# A nanobody against a bacterial nitroreductase domain

The target was a bacterial protein containing a nitroreductase domain.

Target sequence: MNVSDAIRLKRAIRQFKDIPLPDDVVAAILNAGRRAQSSKNTQPWHFIAIRDKVVLQSLAECGPWAGHLVGAALGVALVSEDPSQRFQILFDLGQAAAYMQLAAWELGVGTCPATIYEPDRARQVLGFPPELQLRFALSFGYPLEEDRLTTPPMKGGRRTFDEVVHWDKW

The site combined the target's E61–H68 stretch and nearby Y117, E118 and R121 with a basic region formed by K10–Q15 and R148–R158. The binder was a 118-residue nanobody, numbered sequentially rather than by an antibody scheme.

Starting design: QVQLQESGGGLVQAGGSLRLSCAASGSVFGIIGMGWYRQAPGKEREFVAAISNGGIPFYADSVKGRFTISRDNAKNTVYLQMNSLKPEDTAVYYCAVALLSADPDLYWGQGTQVTVSS

This is the structural model for those sequences.
């Protein structure tokens, strides 16, 4: 699958097969995130890679919409300094997350972001330092329905090119 | 797919209470969580409260201590007890449900009006 096909087909996958991801697949996904661009090359991210089902279940309870982590083969928590202190951190984390998700999709791995609503509870679960923050995690796994990797979305599309692109000014 | 019906809205004086409910029916297998958002005229829809399938509640800072969320899993129903209501709580309140199989991320109810007069 080339980059253009991955960008066109990528969508949230929340239901996964109960099959572990091979170590080389996990490494490829994490390396994709590590290679992302960042403001001033600050690389503000730390990735907590989670395969333990008990830890995934506990992390899933840190947001009301994060339940897809329970069935994932891999969770990745994107830890950083608090983005409220430097807003470019959130932009940089978004690039790393997008790279990981596209790399996973090329490898036949489904993925979905999860918002962490209770970061203090997530700190208790994952053990990251009090000066760092967690707002987002990603779930990864082989899709329960494999045809969702290659079938275009039936709903949720994108606004048209002309709706979102403004030339030279607004 | 999933159908959501909110009830319990209305007009109330500041300092008063209301209890909202939302029943989910239809294709309700794989519910991740249920909750409430609200939208005042001219503003974006904002998070109010939600409860996970495991029963863990989550609240926006603006409602902590005043609102209590609960659910009845047997009825696929979520409740929002709103106490010490303020005029700034005036909005349309929307039930939201996340499903594992869903496209989109959240399903929305039609909304119920809450009006708090001073």
């Amino acid at each position: 699958m080339n980059v253009s096909d991955a960008i066109r087909l990528k969508r949230a996958i929340r239901q996964f097969k109960d099959i572990p991801l091979p170590d080389d697949v996990v490494a490829a996904i994490l390396n994709a995130g590590r290679r992302a661009q960042s403001s001033k090359n600050t690389q503000p991210w730390h990735f907590i890679a989670i395969r333990d089902k008990v830890v995934l279940q506990s992390l899933a309870e840190c947001g009301p919409w994060a339940g897809h982590l329970v069935g994932a083969a891999l969770g990745v928590a994107l830890v950083s300094e608090d983005p409220s202190q430097r807003f470019q951190i959130l932009f940089d984390l978004g690039q790393a997350a997008a790279y990981m998700q596209l790399a996973a999709w090329e490898l036949g791995v489904g993925t979905c972001p999860a918002t962490i609503y209770e970061p203090d509870r997530a700190r208790q679960v994952l053990g990251f330092p009090p000066e760092l923050q967690l707002r987002f995690a990603l779930s990864f796994g082989y899709p329960l329905e494999e045809d969702r990797l290659t079938t275009p979305p039936m709903k949720g599309g994108r606004r048209t090119f002309d709706e979102v692109v403004h030339w030279d000014k607004w | 797919q999933v159908q959501l019906q909110e009830s319990g809205g209305g007009l109330v004086q500041a300092g008063g209470s209301l209890r909202l409910s939302c029943a989910a029916s239809g294709s309700v297998f794989g519910i991740i969580g249920m909750g409430w958002y609200r939208q005042a005229p001219g503003k974006e829809r904002e998070f109010v409260a939600a409860i996970s399938n495991g029963g863990i509640p989550f609240y926006a800072d603006s409602v902590k201590g005043r609102f209590t969320i609960s659910r009845d899993n047997a009825k696929n129903t979520v409740y929002l007890q709103m106490n010490s209501l303020k005029p700034e709580d005036t909005a349309v309140y929307y039930c939201a449900v996340a499903l594992l199989s869903a496209d989109p991320d959240l399903y929305w109810g039609q909304g119920t009006q809450v009006t708090v007069s001073s």

All structures and binding effects were computed, not measured, and may be mistaken. Each candidate was made from the best design so far, the parent, and compared with it.

## The surface around target E61 to H68

The first candidate carried G33->F + I56->P. Binder G33 in CDR1 had grazed target P64 and W65, and I56 in CDR2 had grazed target E61 and R121. According to the model, the pair likely weakened binding greatly. No reliable pose emerged. The phenylalanine may have lacked room, or proline may have distorted CDR2.

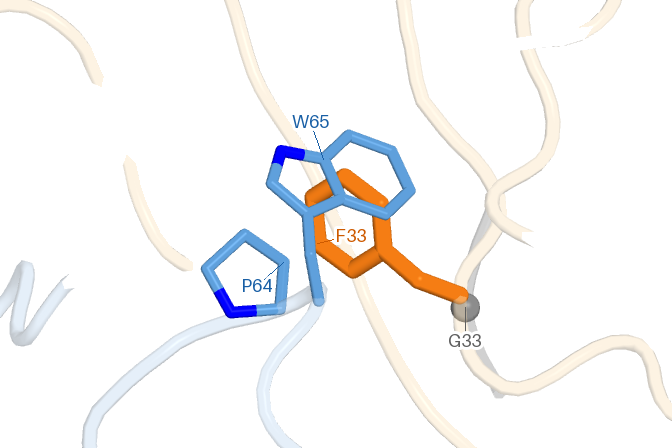
G33->F near target P64 and W65, overlaid on the parent's pose, with the old side chain gray, the new one orange and target residues blue. In every panel, a dashed line is a polar contact in that particular model; a bond that most other predictions lack is treated as absent in the text.

I56->V + S101->Y shortened the same CDR2 residue and enlarged a CDR3 serine that had brushed target Q15 and R148. Once both were in the sequence, predicted affinity was lower. V56 packed against target E61, while Y101 remained marginal. These contacts did not explain the decline.

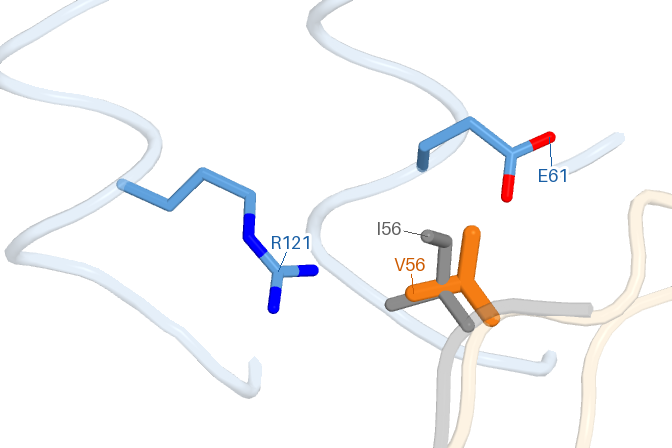
I56->V beside target E61 and R121.

In I32->R + F58->I, the CDR1 isoleucine had rested on target W65 and G67, and the CDR2 phenylalanine had covered target C62, G63, P64, Y117 and E118. The binding outlook was likely negative. R32 left W65, and I58 left C62 and G63. New hydrogen bonds formed from the binder's backbone, but framework Y37 lost its bond to target W65, and framework F47 its packing on target Y117. Poorer coverage of this surface plausibly outweighed the gains.

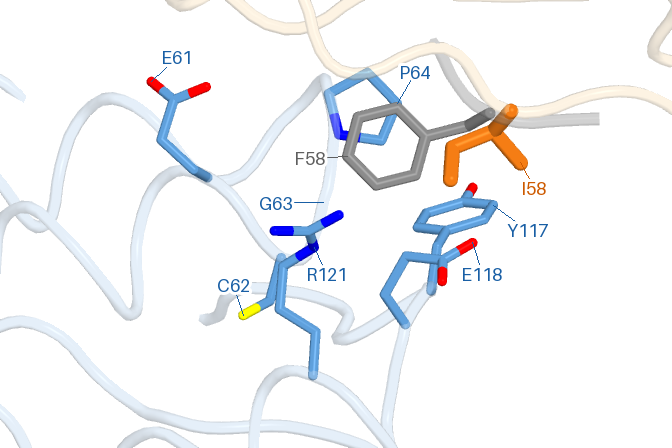
F58->I among target C62, G63, P64, Y117 and E118.

F58->I + L100->S replaced that phenylalanine along with a CDR3 leucine that had leaned on target Q15 and H68. Predicted affinity afterwards stood far below the parent's. The model could not place the binder with confidence, perhaps because both loops had lost nonpolar bulk.

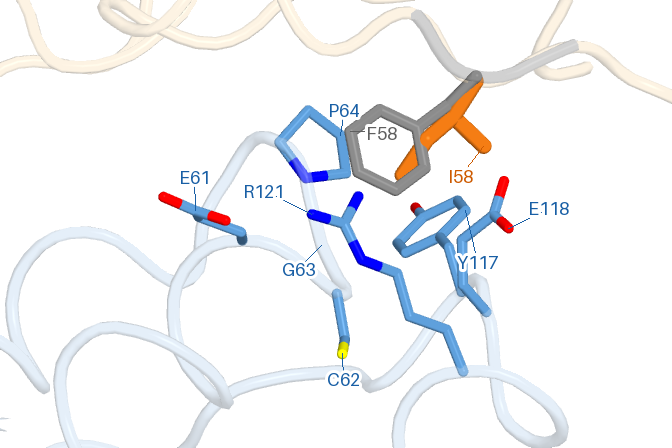
F58->I with target C62 to P64, Y117 and E118.

## The loops facing target R148 and E61

M34->L + S101->Y altered peripheral residues: M34 in CDR1 had skimmed target W65, and S101 target Q15 and R148. With these installed, the nanobody was modelled as an inferior binder. L34 still skimmed W65, and Y101 packed on Q15. The contacts offered no clear cause, although both candidates with Y101 had fallen short.

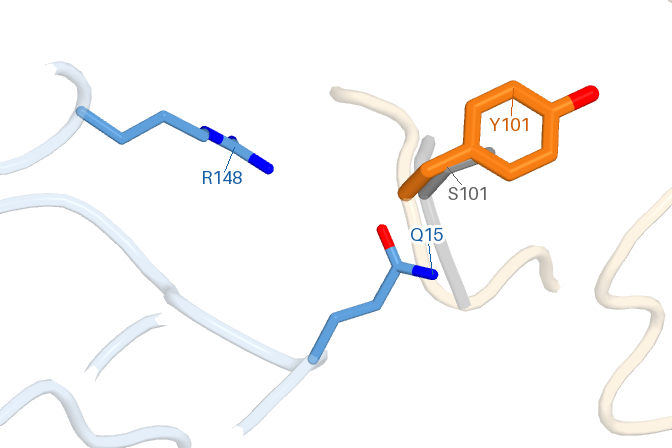
S101->Y near target Q15 and R148.

The next candidate was S52->N + A102->D. S52 in CDR2 had hydrogen-bonded to target E61, and the backbone of A102 in CDR3 to target R14. The model indicated that binding was likely enhanced, and this became the parent. N52 packed on target P64, and D102 formed a salt bridge with target R148, while binder D103 lost its bridge to target R11. An added carboxylate probably suited this arginine-rich region, though neither change was tested alone.

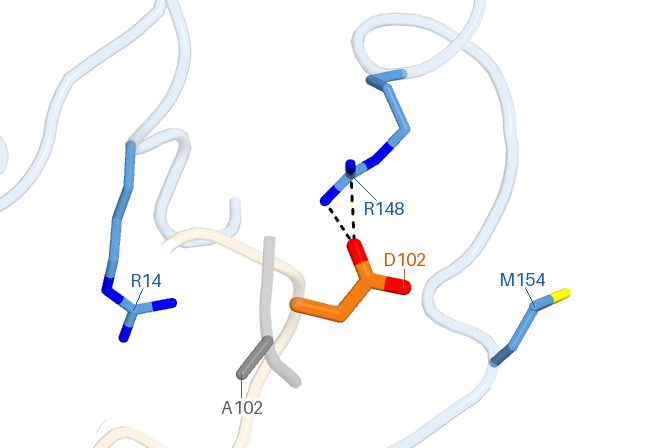
A102->D beside target R14, R148 and M154.

I56->R + A98->S followed. In this parent, I56 had packed on target E61, and A98 in CDR3 on target W65. With both changes present, computed affinity was higher, and they were carried forward. R56 hydrogen-bonded to the backbone of target E61 and formed a salt bridge with target E118, despite lying near the like-charged target R121. S98 stayed against W65. Binder N52 traded its P64 packing for a hydrogen bond to E61, and I32 reached target H68. Arginine's length and charge may have suited the acidic residues here.

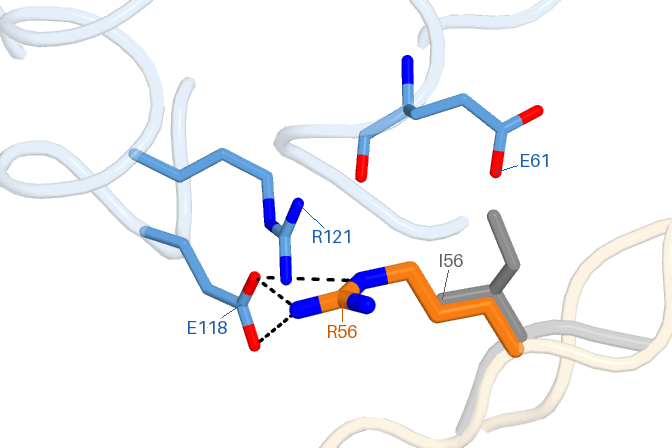
I56->R among target E61, E118 and R121.

## The edges and middle of the interface

G30->S + P104->D changed a CDR1 glycine with no lasting target contact and a CDR3 proline that had grazed target R14. The outlook for binding was likely unfavorable. S30 stayed clear of the target, while D104 formed a salt bridge with target K155 and a hydrogen bond from its own backbone to R14. However, binder D102 lost its bridge to target R148, and I32 left target H68. The new ion pair may have come at the expense of existing contacts.

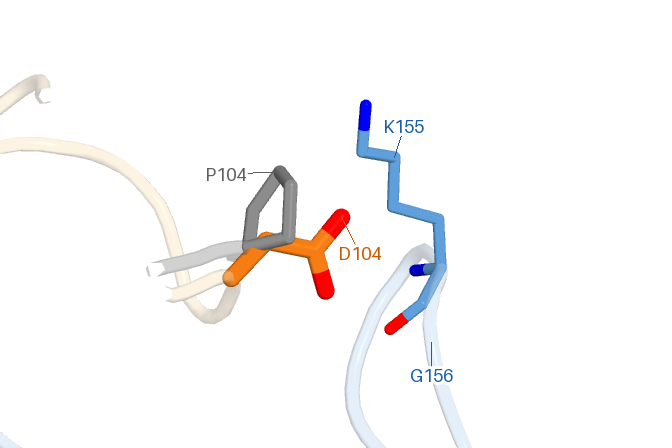
P104->D near target K155 and G156.

A50->R + L100->Y enlarged the CDR2 alanine that had sat against target P64 and W65, and the leucine on target Q15 and H68. The resulting affinity was predicted to lie well below the parent's. No trustworthy pose was found. Crowding was a plausible cause, particularly where arginine replaced a methyl group facing two rings.

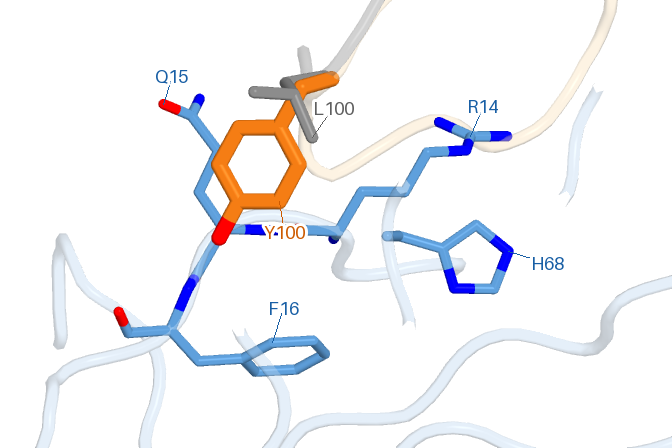
L100->Y, overlaid on the parent's pose, with target R14, Q15, F16 and H68.

R56->Y + F58->V altered the arginine that had engaged target E61, E118 and R121, and the ring lying across target E61 to P64 and E118. Thus modified, the nanobody was expected to be a far poorer binder. Its placement was uncertain. Removing both the positive charge and the broad ring at 58 may have left CDR2 with little grip.

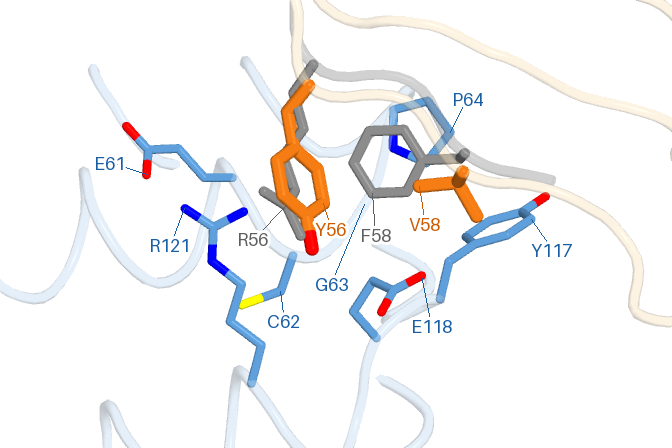
R56->Y + F58->V facing target E61 to P64, Y117, E118 and R121.

## CDR3 and the target's basic loops

L99->T + P104->D + L106->S lay entirely in CDR3. L99 and P104 had only brushed target R14, whereas L106 had packed on target W65. By the model's account, the set likely strengthened binding, and it became the parent. T99 remained peripheral and S106 made no lasting contact. D104 now packed on target R11, hydrogen-bonded to the backbone of target A12 and formed a salt bridge with target R158. Binder D103 gained a bridge to target R148, while D102 and D105 lost theirs to R148 and R14. Since P104->D had fared differently alongside G30->S, the flanking changes may have let the loop settle into a better arrangement.

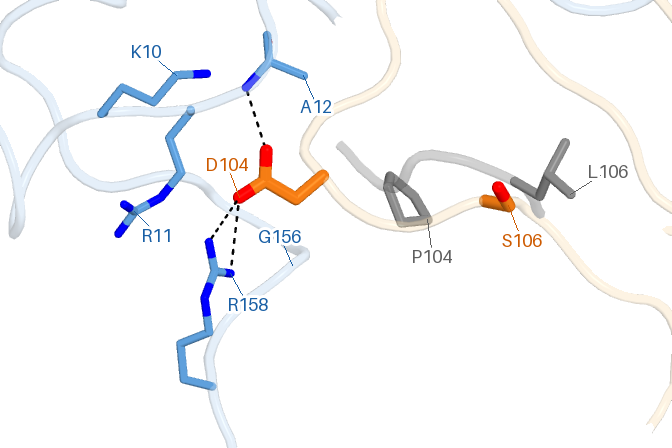
P104->D + L106->S with target R11, A12, G156 and R158, the old binder overlaid on the new pose.

A96->G + L100->G removed a CDR3 methyl group that had grazed target W65, and the leucine then resting on target R14, Q15 and H68. Once these were made, predicted affinity was much lower. G96 stayed marginal, G100 only skimmed R14 and Q15, and binder I32 lost its packing on W65 and H68. The leucine had probably supplied both contact and support for its neighbors.

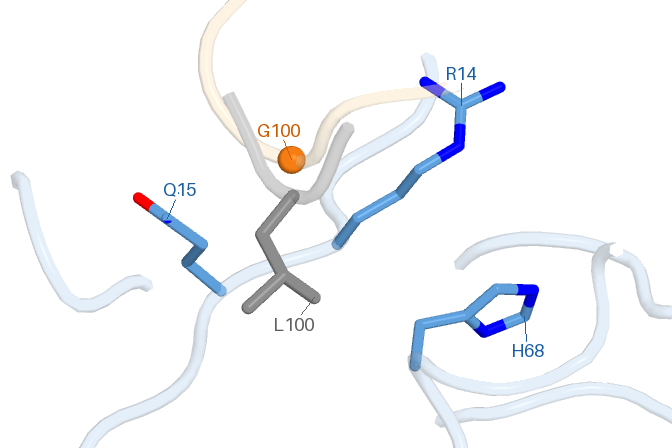
L100->G beside target R14, Q15 and H68.

R56->N + D104->G + D105->L neutralized charges in CDR2 and CDR3. R56 had lain against target R121, and D104 had engaged target R11, A12 and R158. D105 had packed on target K155 and G156, hydrogen-bonding to the latter's backbone. The predicted binding outlook was strongly negative. N56 bonded to the backbone of target E61, the backbone of G104 bonded to target R14, and L105 packed on K155. These contacts seemingly could not replace those of the aspartates.

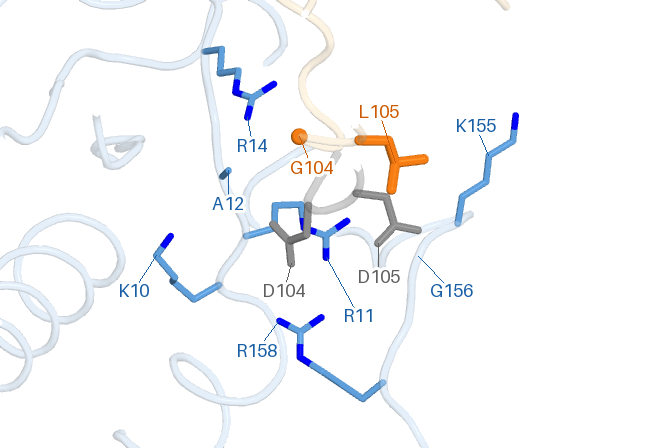
D104->G + D105->L among target R11, A12, R14, K155 and R158.

L100->S + D103->W replaced the leucine on target R14, Q15 and H68, and an aspartate that had bridged to target R148 and hydrogen-bonded to the backbone of target M154 and K155. Computed affinity then stood far beneath the parent's. S100 bonded to Q15 but left H68. W103 packed on target R11, P153 and G156 without the aspartate's polar bonds, and binder D105 lost its hold on K155 and G156. Added bulk was probably a poor substitute for that network.

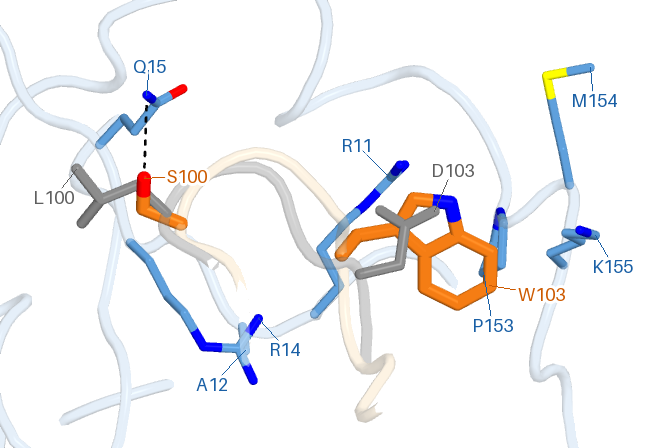
L100->S + D103->W with target R11, R14, Q15, P153, M154 and K155.

M34->Y + D105->H changed the methionine grazing target W65 and the aspartate against target K155 and G156. With the pair in place, the model predicted a much weaker binder. Y34 remained marginal, and H105 engaged target R14 instead. Binder I32 left target W65 and H68, and F58 left target Y117. Losing the acid may have loosened CDR3, though tyrosine could also have disturbed CDR1.

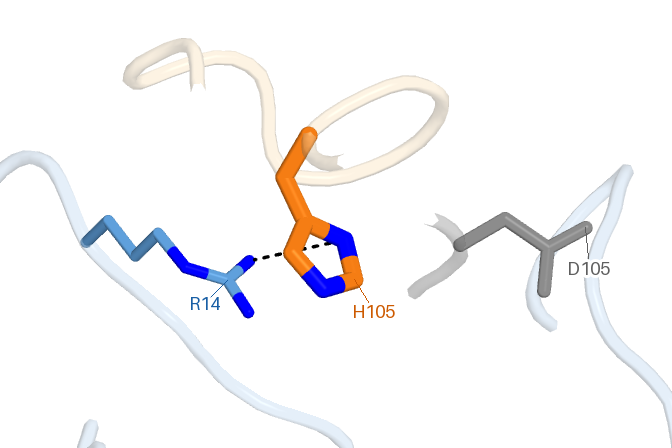
D105->H near target R14, with the old binder overlaid on the new pose.

## What the target favored

The best design combined S52->N + I56->R + A98->S + L99->T + A102->D + P104->D + L106->S. Its predicted binding was far better than the starting design's, and its interface was modelled with confidence.

Final design: QVQLQESGGGLVQAGGSLRLSCAASGSVFGIIGMGWYRQAPGKEREFVAAINNGGRPFYADSVKGRFTISRDNAKNTVYLQMNSLKPEDTAVYYCAVSTLSDDDDSYWGQGTQVTVSS

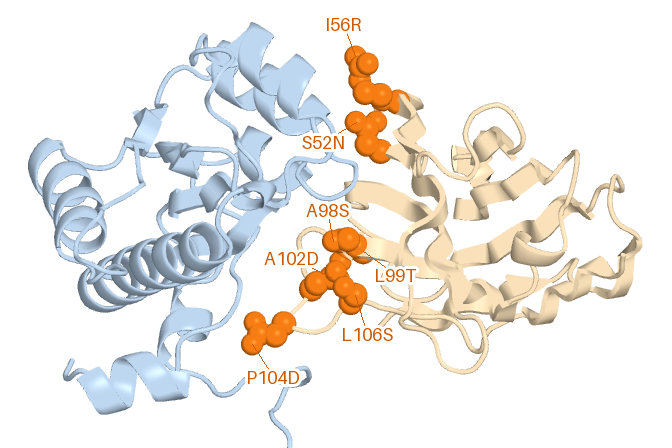
The whole final complex, with the target pale blue, the binder pale orange and side chains differing from the start as orange spheres.

The predictions favored nonpolar packing on target P64, W65, H68 and Y117. The binder supplied it through I32, a small A50, an aromatic F58 and a medium-sized L100, supported by framework Y37 and F47. At the rim, they favored N52 bonding to target E61 and arginine at 56, although its bridge to target E118 did not persist in the final model.

Against the target's basic loops, they favored aspartates at binder positions 102 to 105, accompanied by T99 and S106. D103 paired with target R148 and D104 with target R158, while hydrogen bonds involving the backbones mattered alongside charge.

The predictions disfavored candidates with bulky residues at 33 or 50, replacements of I32, M34, F58 or L100, tyrosine at 101, or loss of the acids at 103 to 105. Because changes always came in groups, these preferences were inferences rather than isolated effects.